# Nanobody mutations at a mixed charged and nonpolar site on an Entamoeba rhodanese domain

The site examined on this Entamoeba rhodanese domain-containing protein posed a problem of mixed chemistry. Aromatic and aliphatic side chains lay among acidic and basic ones, so a binder had to cover nonpolar surface without burying charges unpaired. All structures and binding effects described here were computed, not measured.

Target sequence: MDIEVDYINDEQLIQLMKDEKIKLQIFDVRSSDVGTCVIHGAINYRVTELMKKIPQILEKYHNYNYIVVHCMRSQQRGPKCARALKEAFITSKYFSTSNVSIVILAGGFSNFFNKHFQEEDLFDSIE

Starting nanobody: QVQLQESGGGLVQAGGSLRLSCTTSGRTDGIYAMSWFRQAPGEEREFVGAIAWSSGIAYYADSVKGRFTISRDNAKNTFYLQMNSLKTEDTAVYYCAAKVRLGGGPLPRSEVYWGQGTQVTVSS

Structure prediction before any mutation:
């Protein structure tokens, strides 16, 4: 049985992005389907890259409030990575010091883009 | 709020066994992981092991793997650490901790709750 990870919707993510008191990191785990942009502040790691980076992610982000993970639709790749990160935090030395919430963006990049594409400050261009 | 209370600590000879208990109370329905930590004088708290609530899978520090076993009894709201083949370097205060999913806000969040600790002393 897989570890449970909570979802947030697009409006909740925007609320986190605009709150200067919130330490937030977004991981976009799209691969060949990453297009011309990511959600503002997101780091794009393919699934295999994110899995290799888990130790560094724990070290860097254990004192953040939220880590948000998504892929194109958040049905397979996103949830897989989010569960792996949450399991790693639970079994790490950071369990006692970390209140970070690891969550999945419901609907993924596709839903977020469809609703918010005109709000340019919510996106970063990729070269 | 979740309250945690450790018990079962004491003095034991090297090679012996001891079983620690962590009883949970309060709003325990949000617990999604439980862990044991230990702290010797002058040292940082050290991870001992954890159990993920839904899967029941346990994880252990290398220093205790094969000697310590984590289990739970959901009916009694109790979380256990069975310690076998104890060594003098296992001497420490042992703490249980719970990671709890919290509701009541617009966004998911969680907190860690700690017990008060129980002393384990392993003599040669």

Numbering is sequential along each chain and follows no antibody scheme. At the outset, nanobody Ala33, Ser35, Phe37, Ala97 and Lys99 surrounded target Phe95, while Leu107 and Pro108 of CDR3 covered a patch that included target Ile8, Leu16, Tyr66 and Val103. Each step mutated the nanobody and was compared with the reference, the best design up to that point.

## Step 1: Tryptophan in place of Tyr32

Tryptophan in place of Tyr32 in CDR1 left the ranking essentially unchanged, and the starting design remained the reference. Both rings lay against target Lys86 and Ile90. The larger indole also reached target Phe95, with no evident benefit.

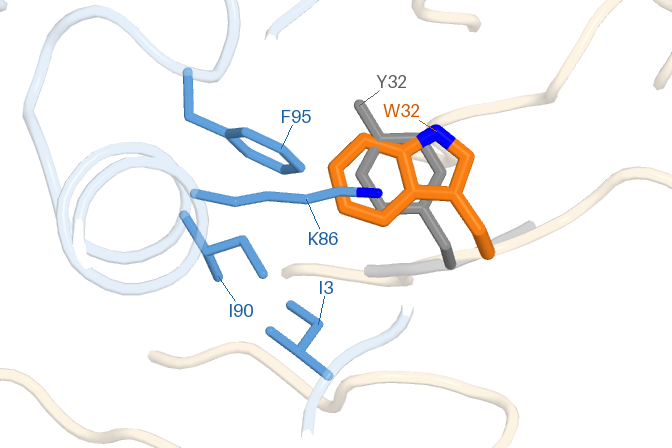
Tryptophan (orange) in place of Tyr32 (gray), with target Ile3, Lys86, Ile90 and Phe95 in blue. In every panel, a dashed line is a polar contact in that particular model; a bond that most other predictions lack is treated as absent in the text.

## Step 2: Proline in place of Ser110

Proline in place of Ser110 in CDR3 ranked worse and was dropped. The serine had only grazed target Asn99, Val100 and Ser101, and the mutant could not be placed reliably. Proline may have restricted the loop's backbone unfavorably.

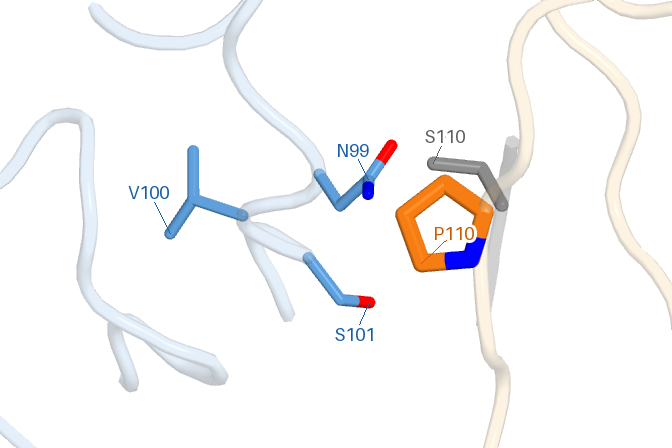
Proline in place of Ser110, near target Asn99, Val100 and Ser101.

## Step 3: Aspartate in place of Tyr32, isoleucine in place of Ser54

Aspartate in place of Tyr32, together with isoleucine in place of Ser54 in CDR2, ranked far better and became the reference. Asp32 traded the ring's packing for a salt bridge to target Lys86, despite lying near the like charge of target Glu4. Ile54 rested against that glutamate, which serine had scarcely reached, and nanobody residues 53 to 55 gained backbone hydrogen bonds to it. These gains plausibly outweighed losses such as the salt bridge from nanobody Arg101 to target Glu4, but neither mutation could be credited alone.

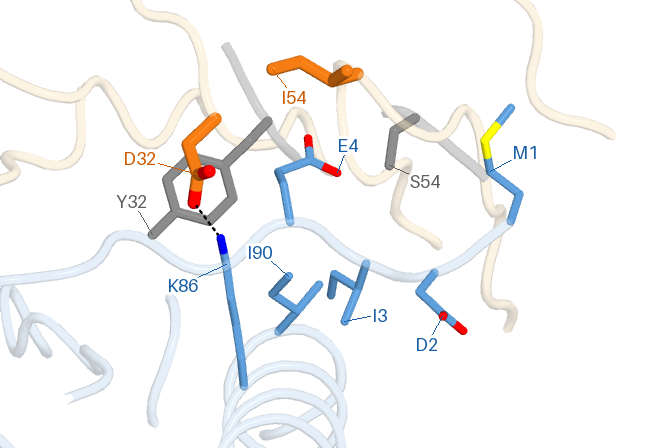
Aspartate in place of Tyr32 and isoleucine in place of Ser54, with target Met1 to Glu4, Lys86 and Ile90.

## Step 4: Glutamine in place of Arg109

Glutamine in place of Arg109 in CDR3 was expected to reduce affinity and was not kept. Both side chains merely brushed target Tyr66 and Ser101, so local contacts did not explain the result. The nanobody shifted, and its Trp53 lost a backbone hydrogen bond to target Glu4.

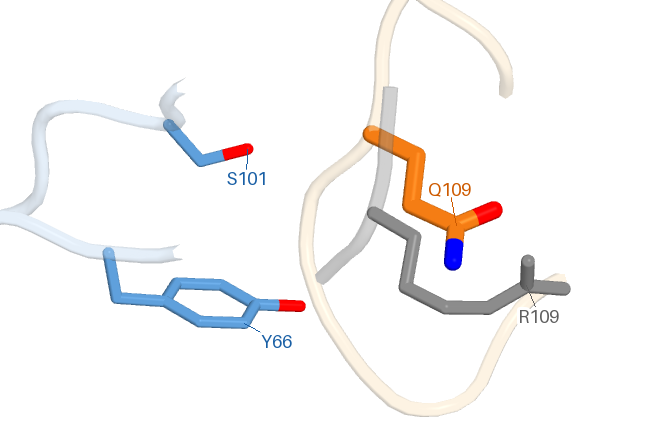
Glutamine in place of Arg109, beside target Tyr66 and Ser101.

## Step 5: Asparagine in place of Asp32, glycine in place of Ser35

The calculation disfavored asparagine in place of Asp32 combined with glycine in place of Ser35, both in CDR1, and the reference stood. The salt bridge to target Lys86 became a hydrogen bond, and glycine lost the serine's contact with target Phe95. Either loss could have contributed.

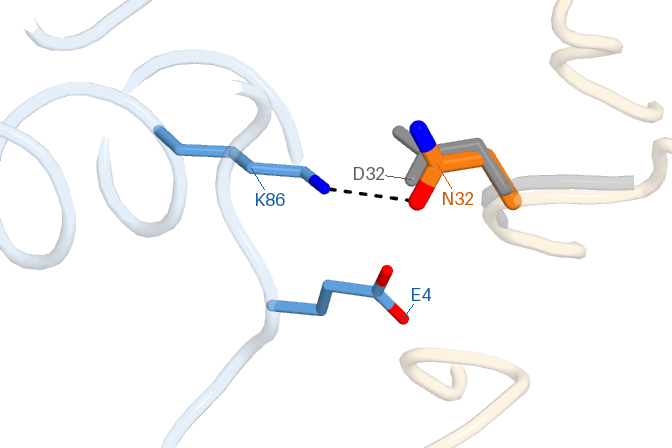
Asparagine in place of Asp32, with target Glu4 and Lys86.

## Step 6: Tyrosine in place of Ile57

Tyrosine in place of Ile57 in CDR2 was expected to enhance affinity and was carried forward. Isoleucine had touched target Asp2, whereas the ring lay against the helix bearing target Glu87 and Thr91, probably a good surface for a broad, flat side chain. The nanobody also repositioned, relieving the close approach of its Asp32 to target Glu4 and moving its framework Phe47 onto target Ser92 and Lys93.

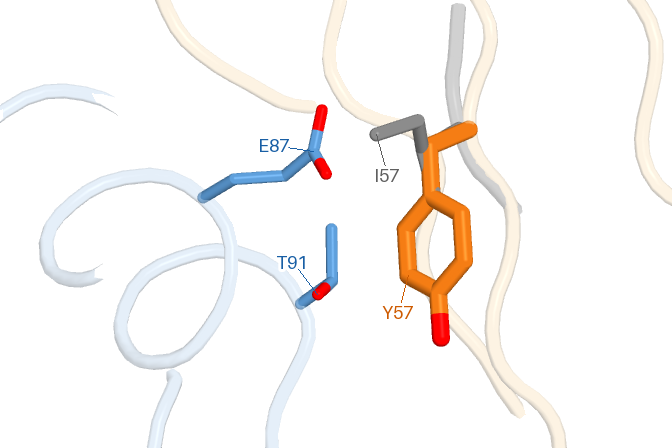
Tyrosine in place of Ile57 by target Glu87 and Thr91, with the previous nanobody overlaid on the new pose.

## Step 7: Phenylalanine in place of Ser35, tyrosine in place of Leu107

With phenylalanine in place of Ser35 and tyrosine in place of Leu107, the design ranked far worse and was discarded. Ser35 had contacted target Phe95, and Leu107 target Gln12 and Tyr66. One or both rings may have been too bulky, but no dependable model of the complex emerged to show it.

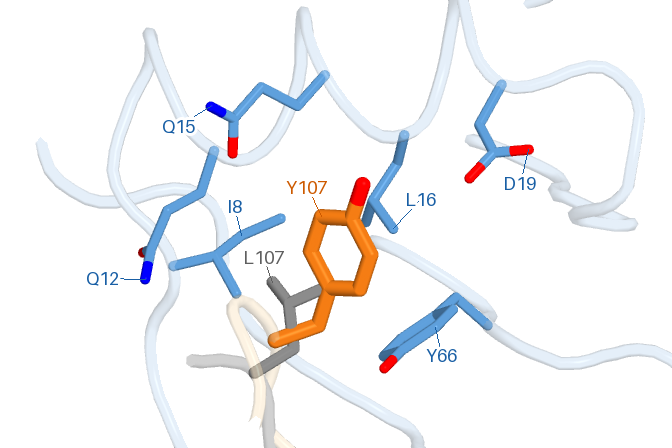
Tyrosine in place of Leu107, among target Ile8, Gln12, Gln15, Leu16, Asp19 and Tyr66.

## Step 8: Isoleucine in place of Tyr57, valine in place of Arg109

Isoleucine in place of Tyr57, paired with valine in place of Arg109, was expected to hurt greatly, and neither was retained. Isoleucine lost target Thr91 and hardly reached target Glu87, while position 109 stayed peripheral. Losing the ring was a likely cost, given step 6, though valine may have added to it.

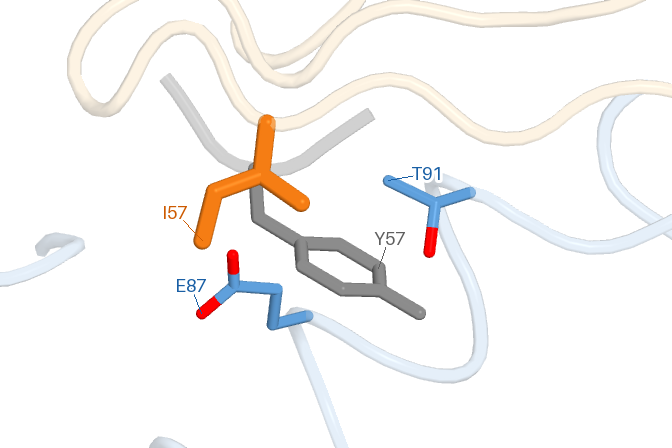
Isoleucine in place of Tyr57, with target Glu87 and Thr91.

## Step 9: Serine in place of Ile54

Serine in place of Ile54, a return to the starting residue, was favored by the calculation and gave the new reference. Packing against target Met1 gave way to a hydrogen bond with the backbone of target Asp2, and nanobody Ser55 settled against target Ile3. In this pose, a small polar group apparently suited the target's N-terminal segment better.

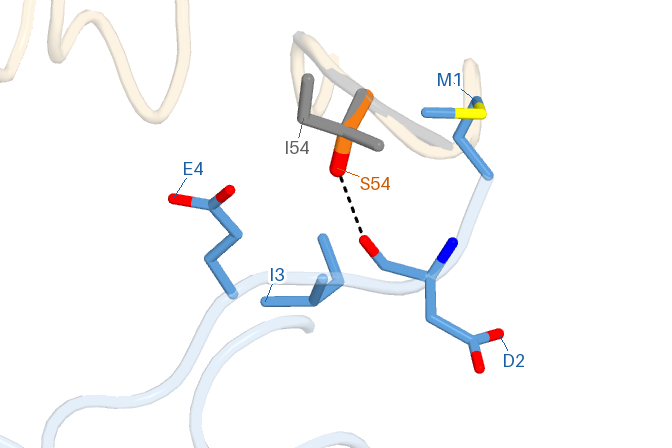
Serine in place of Ile54, alongside target Met1, Asp2, Ile3 and Glu4.

## Step 10: Isoleucine in place of Ala33, lysine in place of Ser55

Isoleucine in place of Ala33 in CDR1, with lysine in place of Ser55 in CDR2, ranked far worse and was set aside. Ile33 kept contact with target Ile90 and added target Ile3. Lysine, however, lost the serine's hydrogen bond to target Glu87 and its contact with target Ile3. The pose also moved, separating nanobody Ser35 from target Phe95.

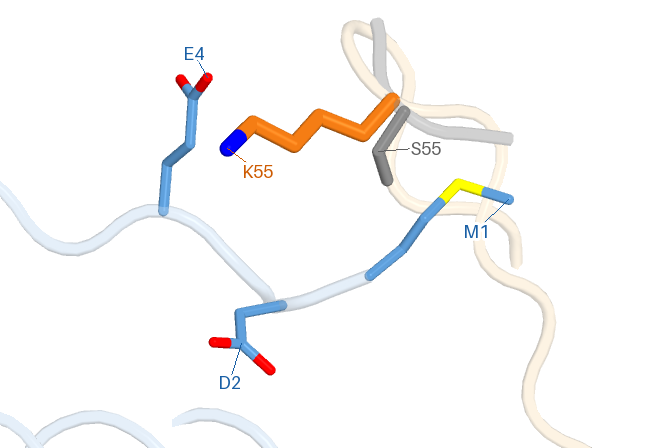
Lysine in place of Ser55 near target Met1, Asp2 and Glu4, with the previous nanobody overlaid on the new pose.

## Step 11: Arginine in place of Tyr57, asparagine in place of Arg109

The calculation strongly disfavored arginine in place of Tyr57 together with asparagine in place of Arg109, leaving the reference unchanged. Arg57 formed a salt bridge with target Glu87 but gave up the ring's packing there and on target Thr91. Position 109 still only skimmed target Ser101. The new charge pair evidently did not offset the combined costs.

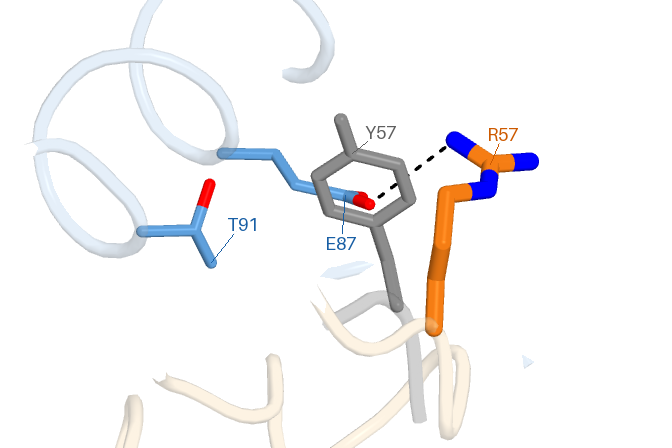
Arginine in place of Tyr57, with target Glu87 and Thr91.

## Step 12: Leucine in place of Ala52

Leucine in place of Ala52 in CDR2 was expected to reduce affinity sharply and was rejected. Leucine pressed against target Glu87, Ile90 and Thr91, which alanine had only brushed. Meanwhile nanobody Ala50, Ser54 and Ser55 lost contacts with target Thr91, Asp2 and Ile3, respectively, suggesting that the added bulk displaced the loop.

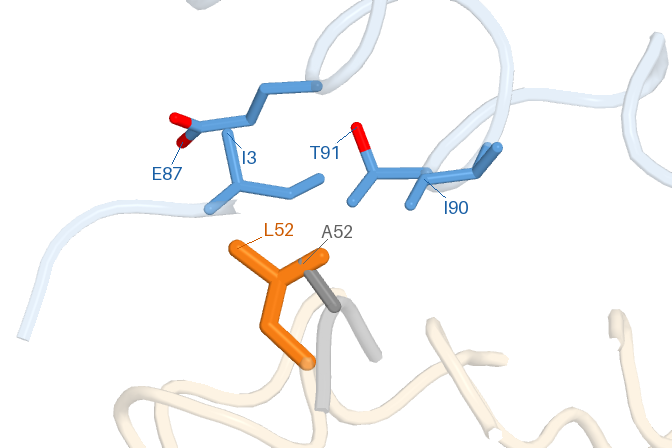
Leucine in place of Ala52, among target Ile3, Glu87, Ile90 and Thr91.

## Step 13: Phenylalanine in place of Tyr57

Phenylalanine in place of Tyr57 ranked about level with the reference, so tyrosine stayed. Both rings covered target Glu87 and Thr91, implying that the hydroxyl contributed little.

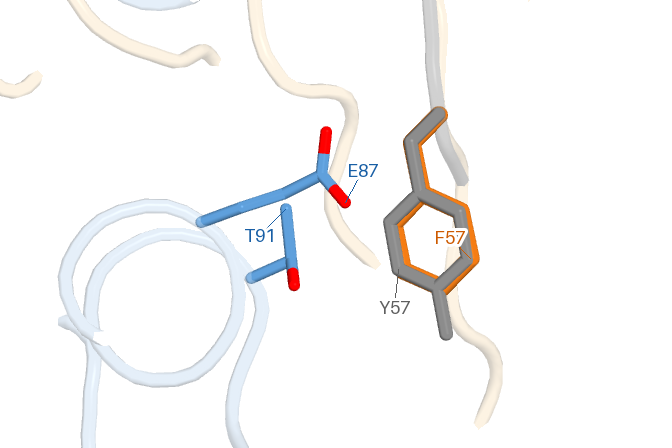
Phenylalanine in place of Tyr57, beside target Glu87 and Thr91.

## Step 14: Asparagine in place of Asp32

On its own, asparagine in place of Asp32 was expected to hurt and was not adopted. The amide lost the salt bridge to target Lys86 and made only glancing contact with it. Because the two side chains are similar in size, the result pointed to the value of the negative charge.

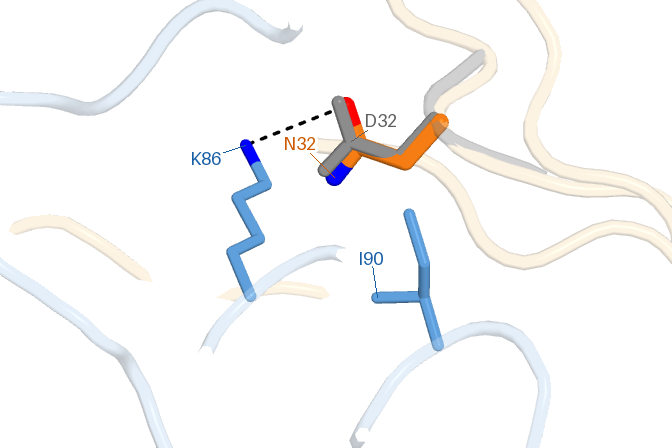
Asparagine in place of Asp32, with target Lys86 and Ile90.

## Step 15: Isoleucine in place of Leu107

Isoleucine in place of Leu107 ranked worse, and leucine was kept. The isomer still met target Leu16 and Tyr66 but lost target Gln12, and nanobody Ser55 parted from target Ile3. Branching closer to the backbone probably fitted this patch less well.

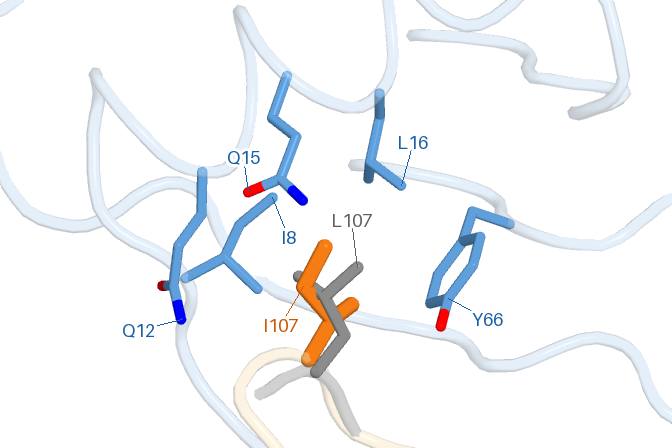
Isoleucine in place of Leu107, among target Ile8, Gln12, Gln15, Leu16 and Tyr66.

## Step 16: Isoleucine in place of Ala33

Isoleucine in place of Ala33, alone, was disfavored by the calculation and dropped. It again added target Ile3 to alanine's contact with target Ile90, but the nanobody shifted and its Ser35 left target Phe95. The penalty was smaller than in step 10, suggesting that Lys55 had carried a further cost there.

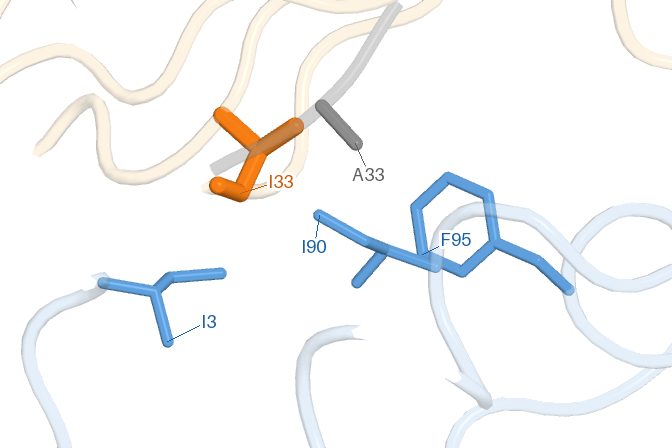
Isoleucine in place of Ala33, with target Ile3, Ile90 and Phe95.

## The resulting design

The reference from step 9 was the best design overall and ranked far better than the start, with a confidently predicted interface. It differed from the start only by aspartate in place of Tyr32 and tyrosine in place of Ile57.

Final nanobody: QVQLQESGGGLVQAGGSLRLSCTTSGRTDGIDAMSWFRQAPGEEREFVGAIAWSSGYAYYADSVKGRFTISRDNAKNTFYLQMNSLKTEDTAVYYCAAKVRLGGGPLPRSEVYWGQGTQVTVSS

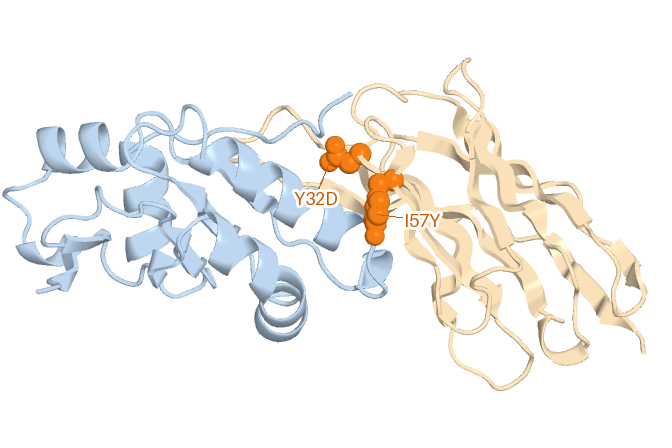
The final complex, with the target pale blue, the nanobody pale orange and the side chains that differ from the start as orange spheres.

## What the predictions favored at this site

Along the target helix, the predictions favored a negative charge at nanobody position 32, paired with target Lys86, and an aromatic ring at 57, either tyrosine or phenylalanine, over target Glu87 and Thr91. Nearby they favored small nanobody residues: alanine at 33 and 52, serine at 54 and, less certainly, serine at 55.

The rest of the modelled interface rested largely on nanobody Ser35, Phe37, Ala97, Lys99 and Val112 around target Phe95, and on nanobody Leu107 and Pro108 by target Tyr66. Leucine was preferred to its isomer at 107, and arginine to glutamine at 109, the latter for no clear structural reason.

The predictions argued against neutralizing nanobody position 32, removing the ring at 57, placing proline at 110, or introducing rings at 35 and 107 together. They also disfavored larger aliphatic side chains at 33 and 52, where added local packing came with lost contacts elsewhere.